# Tuning a minibinder against an elongation factor domain

The target was a translation elongation factor EFTu/EF1A C-terminal domain-containing protein from Gammaproteobacteria.

Target sequence: MPVEDKWYSIKVEAIVSLLPASESGRVNGITSGYRPNHNFGGPENVEMRMGQITVQNNEWITPGESKPVKIHFIMPDGYVVDLFPGLIWRIQEGGNLVGSGKITKLISSDVPVN

Starting binder: MLNDKLFRVKVGDEEFIMNLKEIMQFAFNLLSSAFPKGDKIYKMFKKFLKFLSKRVEQGKFTPAMLEYLEDLMNSINPSLQITIELLEDDQ

Predicted complex (target, then binder):
Amino acid sequence: MPVEDKWYSIKVEAIVSLLPASESGRVNGITSGYRPNHNFGGPENVEMRMGQITVQNNEWITPGESKPVKIHFIMPDGYVVDLFPGLIWRIQEGGNLVGSGKITKLISSDVPVN
Amino acid sequence: MLNDKLFRVKVGDEEFIMNLKEIMQFAFNLLSSAFPKGDKIYKMFKKFLKFLSKRVEQGKFTPAMLEYLEDLMNSINPSLQITIELLEDDQ
């Protein structure tokens, strides 16, 4: 539970990779506006983070593809993940693994406007 | 205050006009539809929705919380493509 009303805006560049549909069951691609469950704690972790993915040029990533994206995370105080280039994480829809991300650049870490 | 405002809520191709209390009820209904109550991911989402709901009740709901709420609802069911837009006040 957030103890204080402090929220952090964190923006990164990353490569997002979608699993083939045969592995994930997700047959449709994703594009800008997609907000999956971001899992930084491995397969047993259920504490997800929220972040909106913007695909370069608003292109689509189809199952099996990898493309550069920007991601805007908003994380409450006490739930901030230390994000750094090279970090790989799981992209899920609920408990279902649909892909992965790899951070390529930390763009900014801001205190959000309340 | 955001408590006194109305919002355009788009869910896929449908639009609704809601205040914050109605948006929170919609979010709880969305969560109940997406996950069984015993699911650990359900509990994680519910924790944050309850926190946000309390801030609405207290009149302390902020634009950052609205952004986070939109992100939460879209993460509960990513196929719906939900947006929340503040409607302009009559000044």

Every structure and binding effect described here was computed, and none was measured.

## Round 1: p.Asp71Leu

Judged against the starting design, the first reference, the p.Asp71Leu variant had a looser predicted hold on the target. Asp71, in the binder's third helix, had touched target Met50 and formed a salt bridge with target Arg35. Leucine touched both and reached Gly51, Gln52 and Ile74, while binder Asn74 gained a hydrogen bond to Arg35. These additions apparently did not repay the lost charge pair in this design.

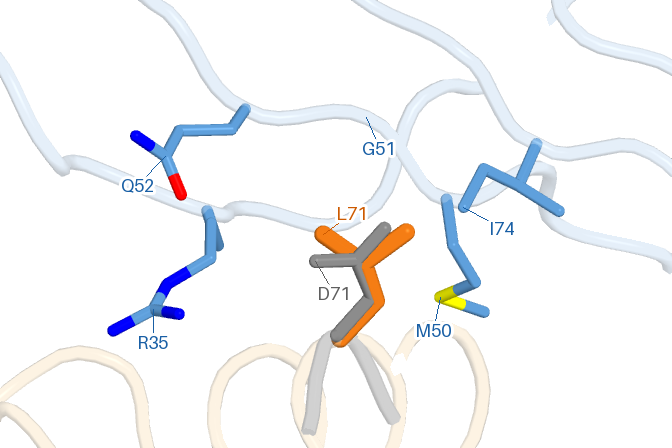
Binder p.Asp71Leu, with the old side chain gray, the new one orange, and target residues, including Arg35, Met50 and Ile74, blue. Throughout, dashed lines are the polar contacts of just the one model drawn; the text goes by what most predictions agree on, which may be fewer bonds.

## Round 2: p.Glu70Tyr

With p.Glu70Tyr, predicted binding went down sharply. The neighbouring binder residue Glu70 had also formed a salt bridge with target Arg35. Tyrosine is bulky and uncharged, but the variant could not be placed reliably on the target, so its contacts offered no explanation.

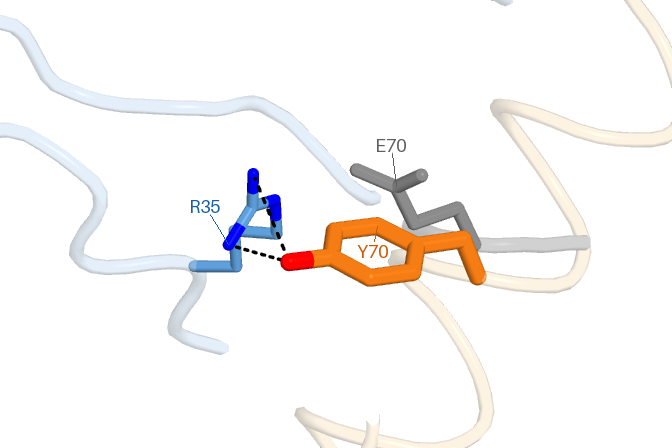
Binder p.Glu70Tyr beside target Arg35.

## Round 3: p.Phe48His

After p.Phe48His, the binder was predicted to bind tighter, and this variant became the reference. Phe48, in the second helix, had rested against target Pro2 and Tyr79. Histidine kept Tyr79, exchanged Pro2 for Met1 and hydrogen-bonded to target Glu47. A ring with polar nitrogens probably suited that acidic neighbour better. Target Met50 also changed partners, gaining binder Met44 and losing binder Tyr68.

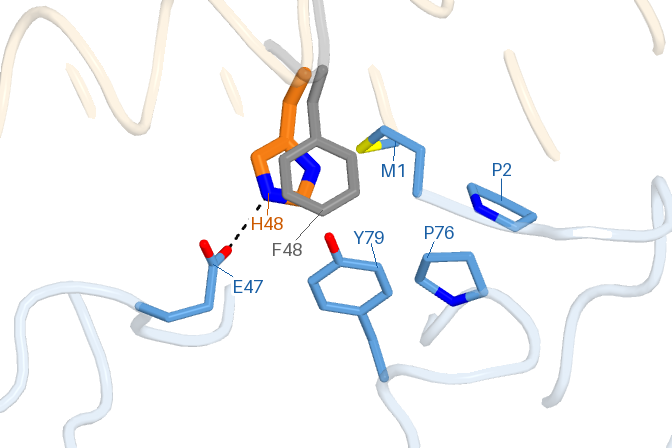
Binder p.Phe48His with target Met1, Pro2, Glu47 and Tyr79.

## Round 4: p.Glu70Val

For predicted binding, p.Glu70Val was very harmful. Valine gave up the salt bridge and only grazed target Arg35. Backbone hydrogen bonds from binder Ser75 to target Asn37 and from binder Ile82 to Arg35 also disappeared. Valine branches close to the backbone and fits helices poorly, which may have unsettled this region.

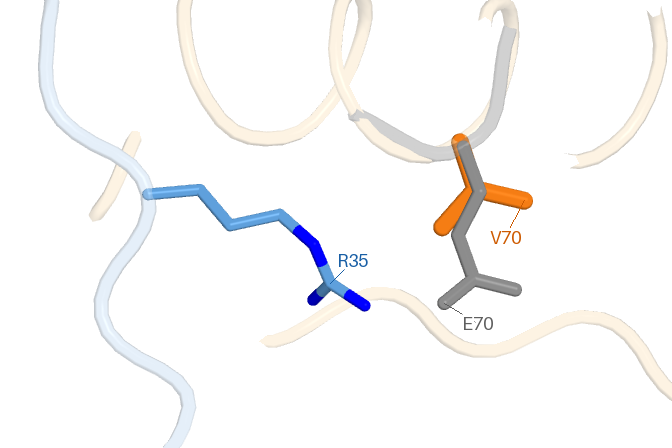
Binder p.Glu70Val next to target Arg35.

## Round 5: p.Ile41Tyr

Against the reference, the p.Ile41Tyr variant's modelled grip was firmer, so the swap joined His48 in a new reference. In the preceding model, Ile41 of the second helix had reached only target Gly94. Tyrosine also covered Val46, Met48 and Gly95. Glycines leave their backbone exposed, and a broad ring plausibly filled the space over them. The gain came despite binder Met44 losing target Met50, and binder His48 and Phe51 losing target Met1.

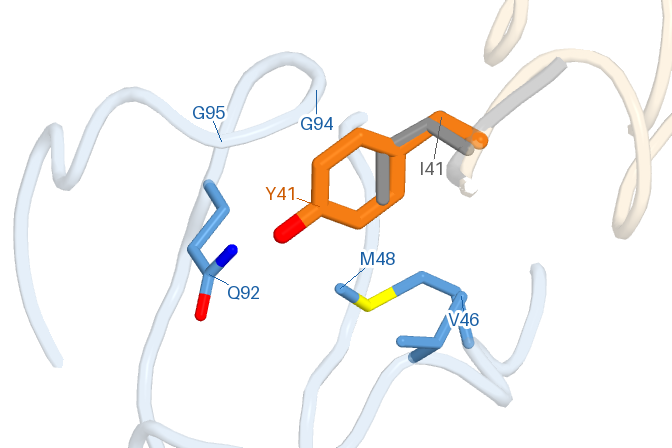
Binder p.Ile41Tyr with target Val46, Met48, Gly94 and Gly95.

## Round 6: p.Arg55Lys

With p.Arg55Lys, computed binding stayed about level, and the reference stood. At this second-helix position, both arginine and lysine formed a salt bridge with target Asp5. Either positive group seemed to serve.

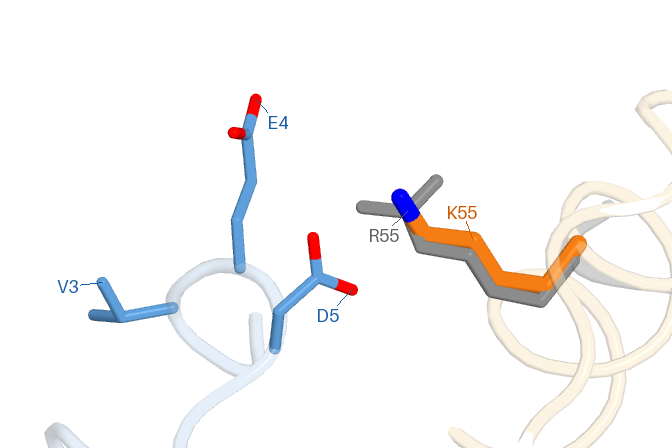
Binder p.Arg55Lys near target Val3, Glu4 and Asp5.

## Round 7: p.Glu70Ala

After p.Glu70Ala, the binder was expected to bind more loosely. Alanine lost the salt bridge and hardly reached target Arg35. The penalty was smaller than with tyrosine or valine, perhaps because alanine is compact and sits comfortably in a helix.

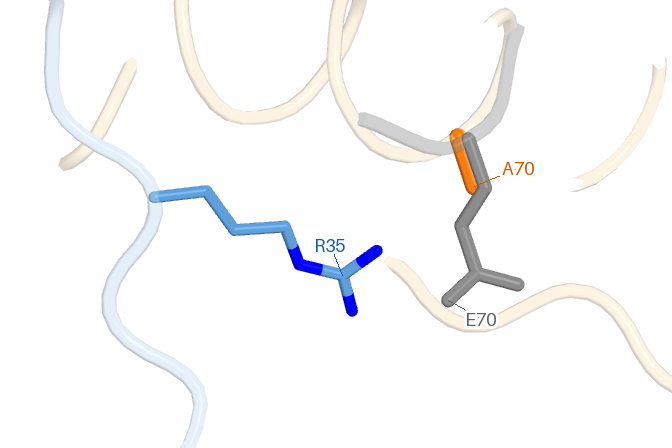
Binder p.Glu70Ala alongside target Arg35.

## Round 8: p.Tyr41Glu

In the predictions, p.Tyr41Glu did severe harm to binding. Glutamate still touched target Gly94 and hydrogen-bonded to the Gly95 backbone, but it no longer covered Val46 or Met48. Binder Met44 also lost Val46, while binder Lys47, His48 and Phe51 picked up target Met1. Burying a charge is costly, and this largely nonpolar patch seemed to prefer even isoleucine.

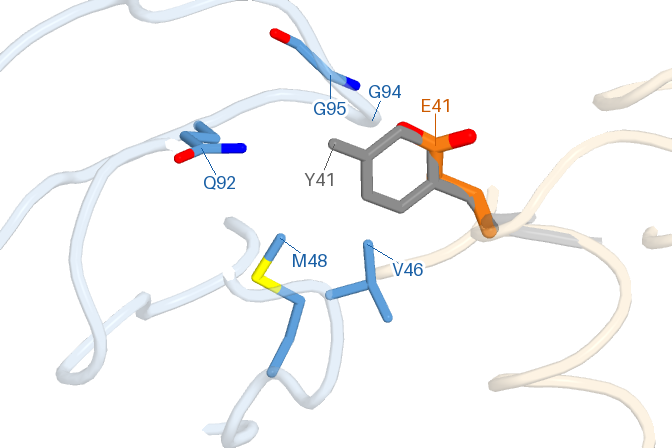
Binder p.Tyr41Glu with target Val46, Met48, Gly94 and Gly95.

## Round 9: p.Glu67Asp

The p.Glu67Asp variant's predicted hold was neither firmer nor looser than that of the reference, which was retained. Both acids lay against target Ile74 from the third helix, suggesting that the extra length of glutamate mattered little.

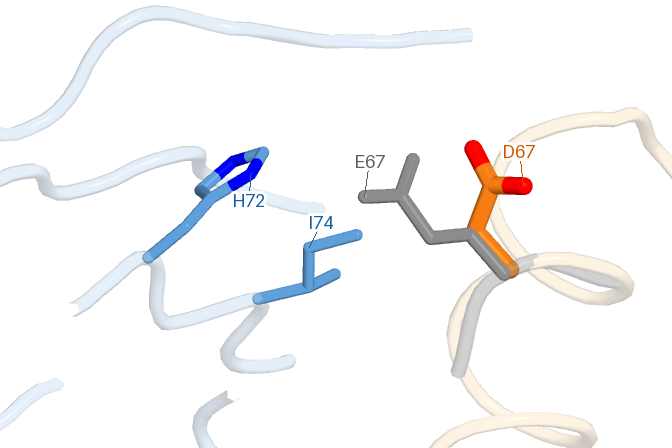
Binder p.Glu67Asp near target His72 and Ile74.

## Round 10: p.Asn74Gly

With p.Asn74Gly, predicted binding went up, and the new reference carried His48, Tyr41 and Gly74. Asn74, in the third helix, had leaned on target Arg35, whereas glycine scarcely met it. The contacts did not explain the gain. Removing the side chain may have given Arg35 more room beside the binder's acids.

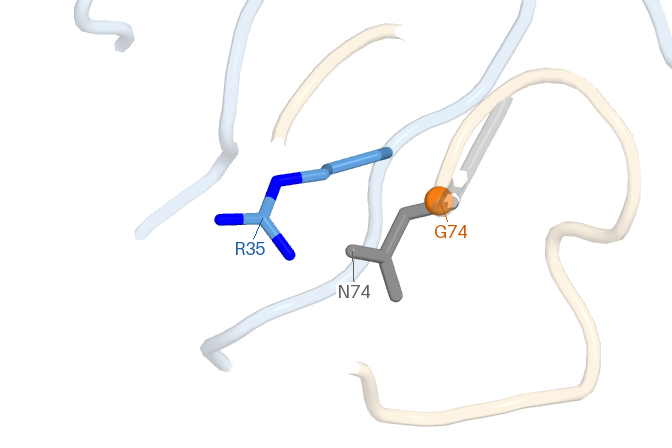
Binder p.Asn74Gly beside target Arg35.

## Round 11: p.Arg55Lys

After p.Arg55Lys in the updated reference, the binder was expected to bind much as before. Lysine again preserved the salt bridge to target Asp5, and arginine stayed in the reference.

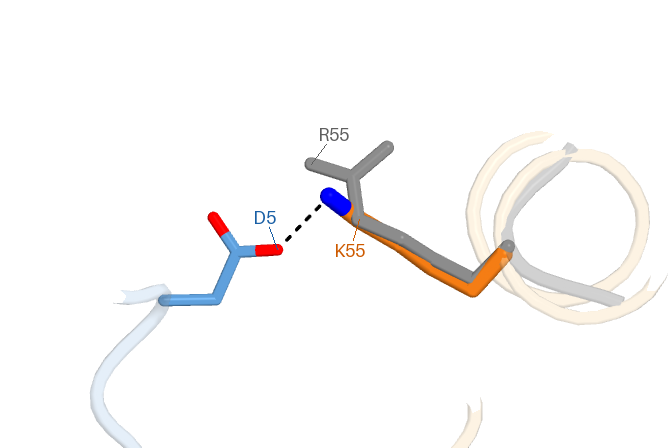
Binder p.Arg55Lys with target Asp5.

## Round 12: p.Phe45Leu

For modelled binding, p.Phe45Leu was harmful. Phe45, in the second helix, had pressed against target Met50, which the smaller leucine only brushed. Binder Met44 gained contact with Met50, but binder Tyr68 and Asp71 lost theirs, and the backbone hydrogen bond from binder Ser75 to target Asn37 vanished. The ring probably helped organize the packing around this methionine.

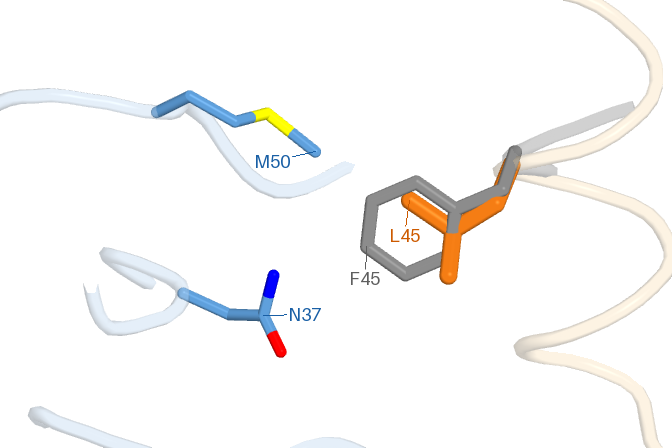
Binder p.Phe45Leu with target Asn37 and Met50.

## Round 13: p.Asp71Leu

Judged against the current reference, the p.Asp71Leu variant had about the same computed hold and was not adopted. Leucine again traded the salt bridge to target Arg35 for contacts with Gly51, Gln52 and Ile74, while keeping Met50. This time, binder Glu70 gained a backbone hydrogen bond to Arg35. The trade had been unfavorable in round 1, so its cost appeared to depend on the surrounding design.

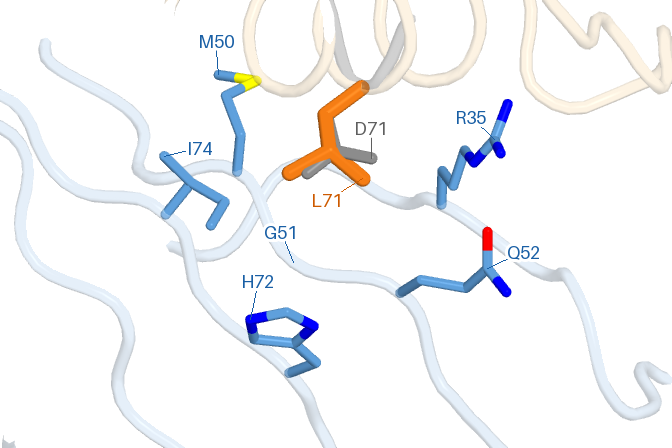
Binder p.Asp71Leu among target Arg35, Met50, Gly51, Gln52 and Ile74.

## Round 14: p.Ile82Leu

With p.Ile82Leu, predicted binding stayed put, as did the reference. This residue of the binder's third strand made a backbone hydrogen bond to target Arg35 in both versions. A similar side chain could presumably stand in because the main chain did the work.

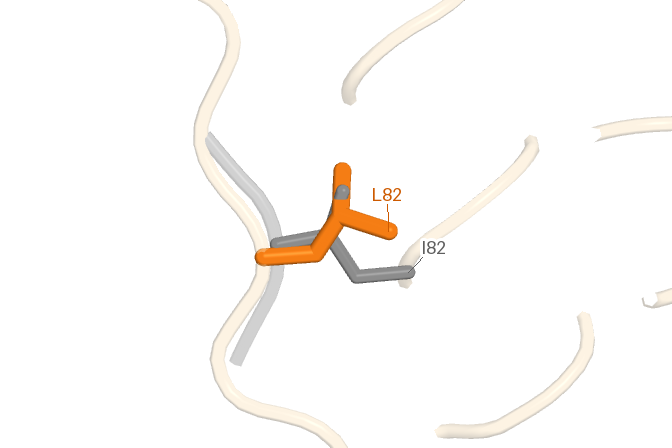
Binder p.Ile82Leu, with no target residue close enough to be drawn.

## Round 15: p.Glu70Ala

After p.Glu70Ala, the binder was predicted to bind about as well as the reference, which kept glutamate. As in round 7, alanine lost the salt bridge and made minimal contact with target Arg35. The two references differed only by p.Asn74Gly, so Gly74 may have made this bridge more dispensable, although the contacts did not show how.

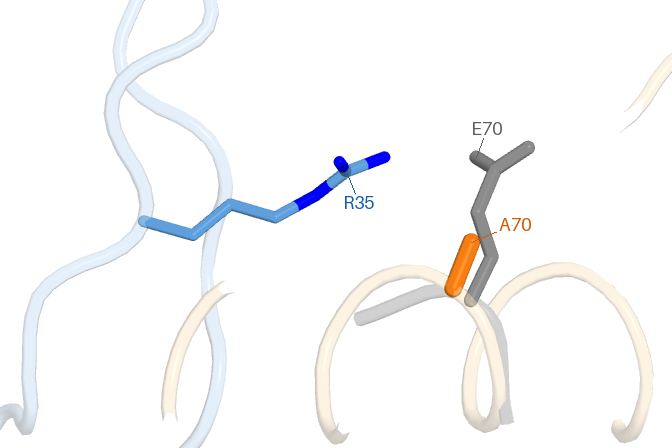
Binder p.Glu70Ala close to target Arg35.

## Round 16: p.Met44Asn

The swap p.Met44Asn was detrimental to predicted binding. From the second helix, Met44 had lain across target Val46, Glu47 and Met48. Asparagine kept Val46 and Glu47 and hydrogen-bonded to the Val46 backbone, but lost Met48. Binder Asp71 also lost target Met50. The polar bond apparently could not replace methionine's long, nonpolar reach.

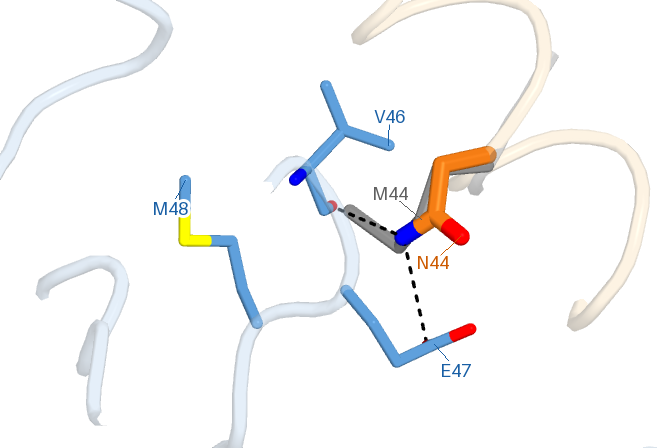
Binder p.Met44Asn with target Val46, Glu47 and Met48.

## Round 17: p.Asp71Gly

Compared with the reference, the p.Asp71Gly variant's predicted hold was far looser. Glycine lost the salt bridge and nearly all contact with target Arg35 and Met50. Leucine had offered packing in place of charge, whereas glycine offered neither, which probably explained the larger penalty.

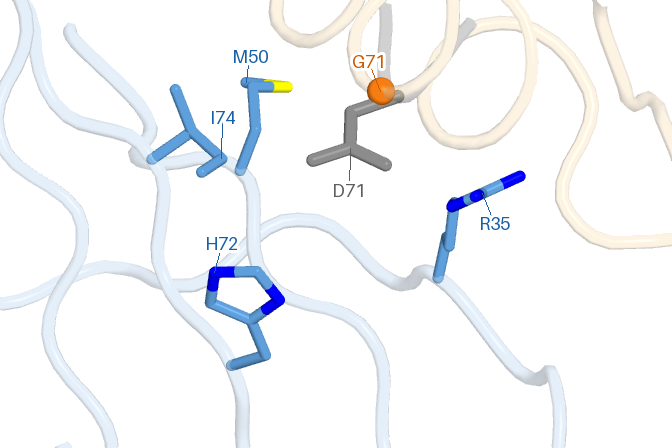
Binder p.Asp71Gly with target Arg35, Met50, His72 and Ile74.

## The final design

The best design was the reference from round 10, combining p.Phe48His, p.Ile41Tyr and p.Asn74Gly. Its predicted binding was far better than that of the starting design, and its interface was modelled with confidence.

Final binder: MLNDKLFRVKVGDEEFIMNLKEIMQFAFNLLSSAFPKGDKYYKMFKKHLKFLSKRVEQGKFTPAMLEYLEDLMGSINPSLQITIELLEDDQ

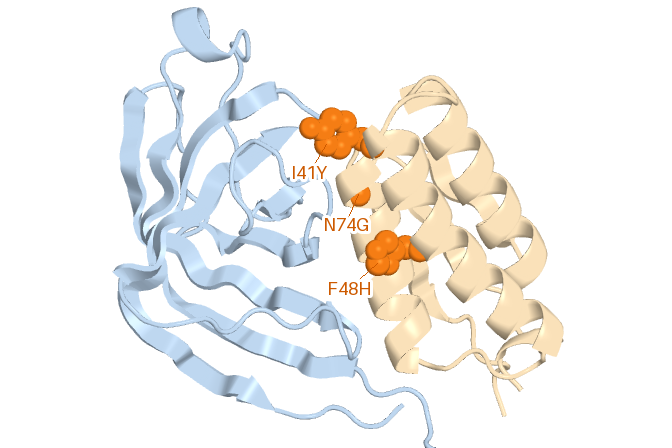
The final complex, with the target pale blue, the binder pale orange and the side chains that differ from the start as orange spheres.

## What the predictions favored for this target

The predictions favored large, mostly nonpolar binder side chains over the target's methionines and nearby surface: Tyr41 over Val46, Met48, Gly94 and Gly95, Met44 against Met48, and Phe45 against Met50. At binder position 48, they preferred a ring that could hydrogen-bond to target Glu47. Binder Phe51, Leu52, Ala64, Met65 and Tyr68 surrounded target Trp7, but were never varied.

Around target Arg35, the favored arrangement was binder Glu70 and Asp71 with glycine at 74. Once Gly74 was present, alanine at 70 or leucine at 71 was tolerated individually, without gain. Either positive residue at binder position 55 served target Asp5, and conservative swaps at 67 and 82 made little difference.

The changes to avoid, by these predictions, were glutamate at binder position 41, a short polar residue at 44, shrinking the ring at 45 to leucine, tyrosine or valine at 70, and glycine at 71.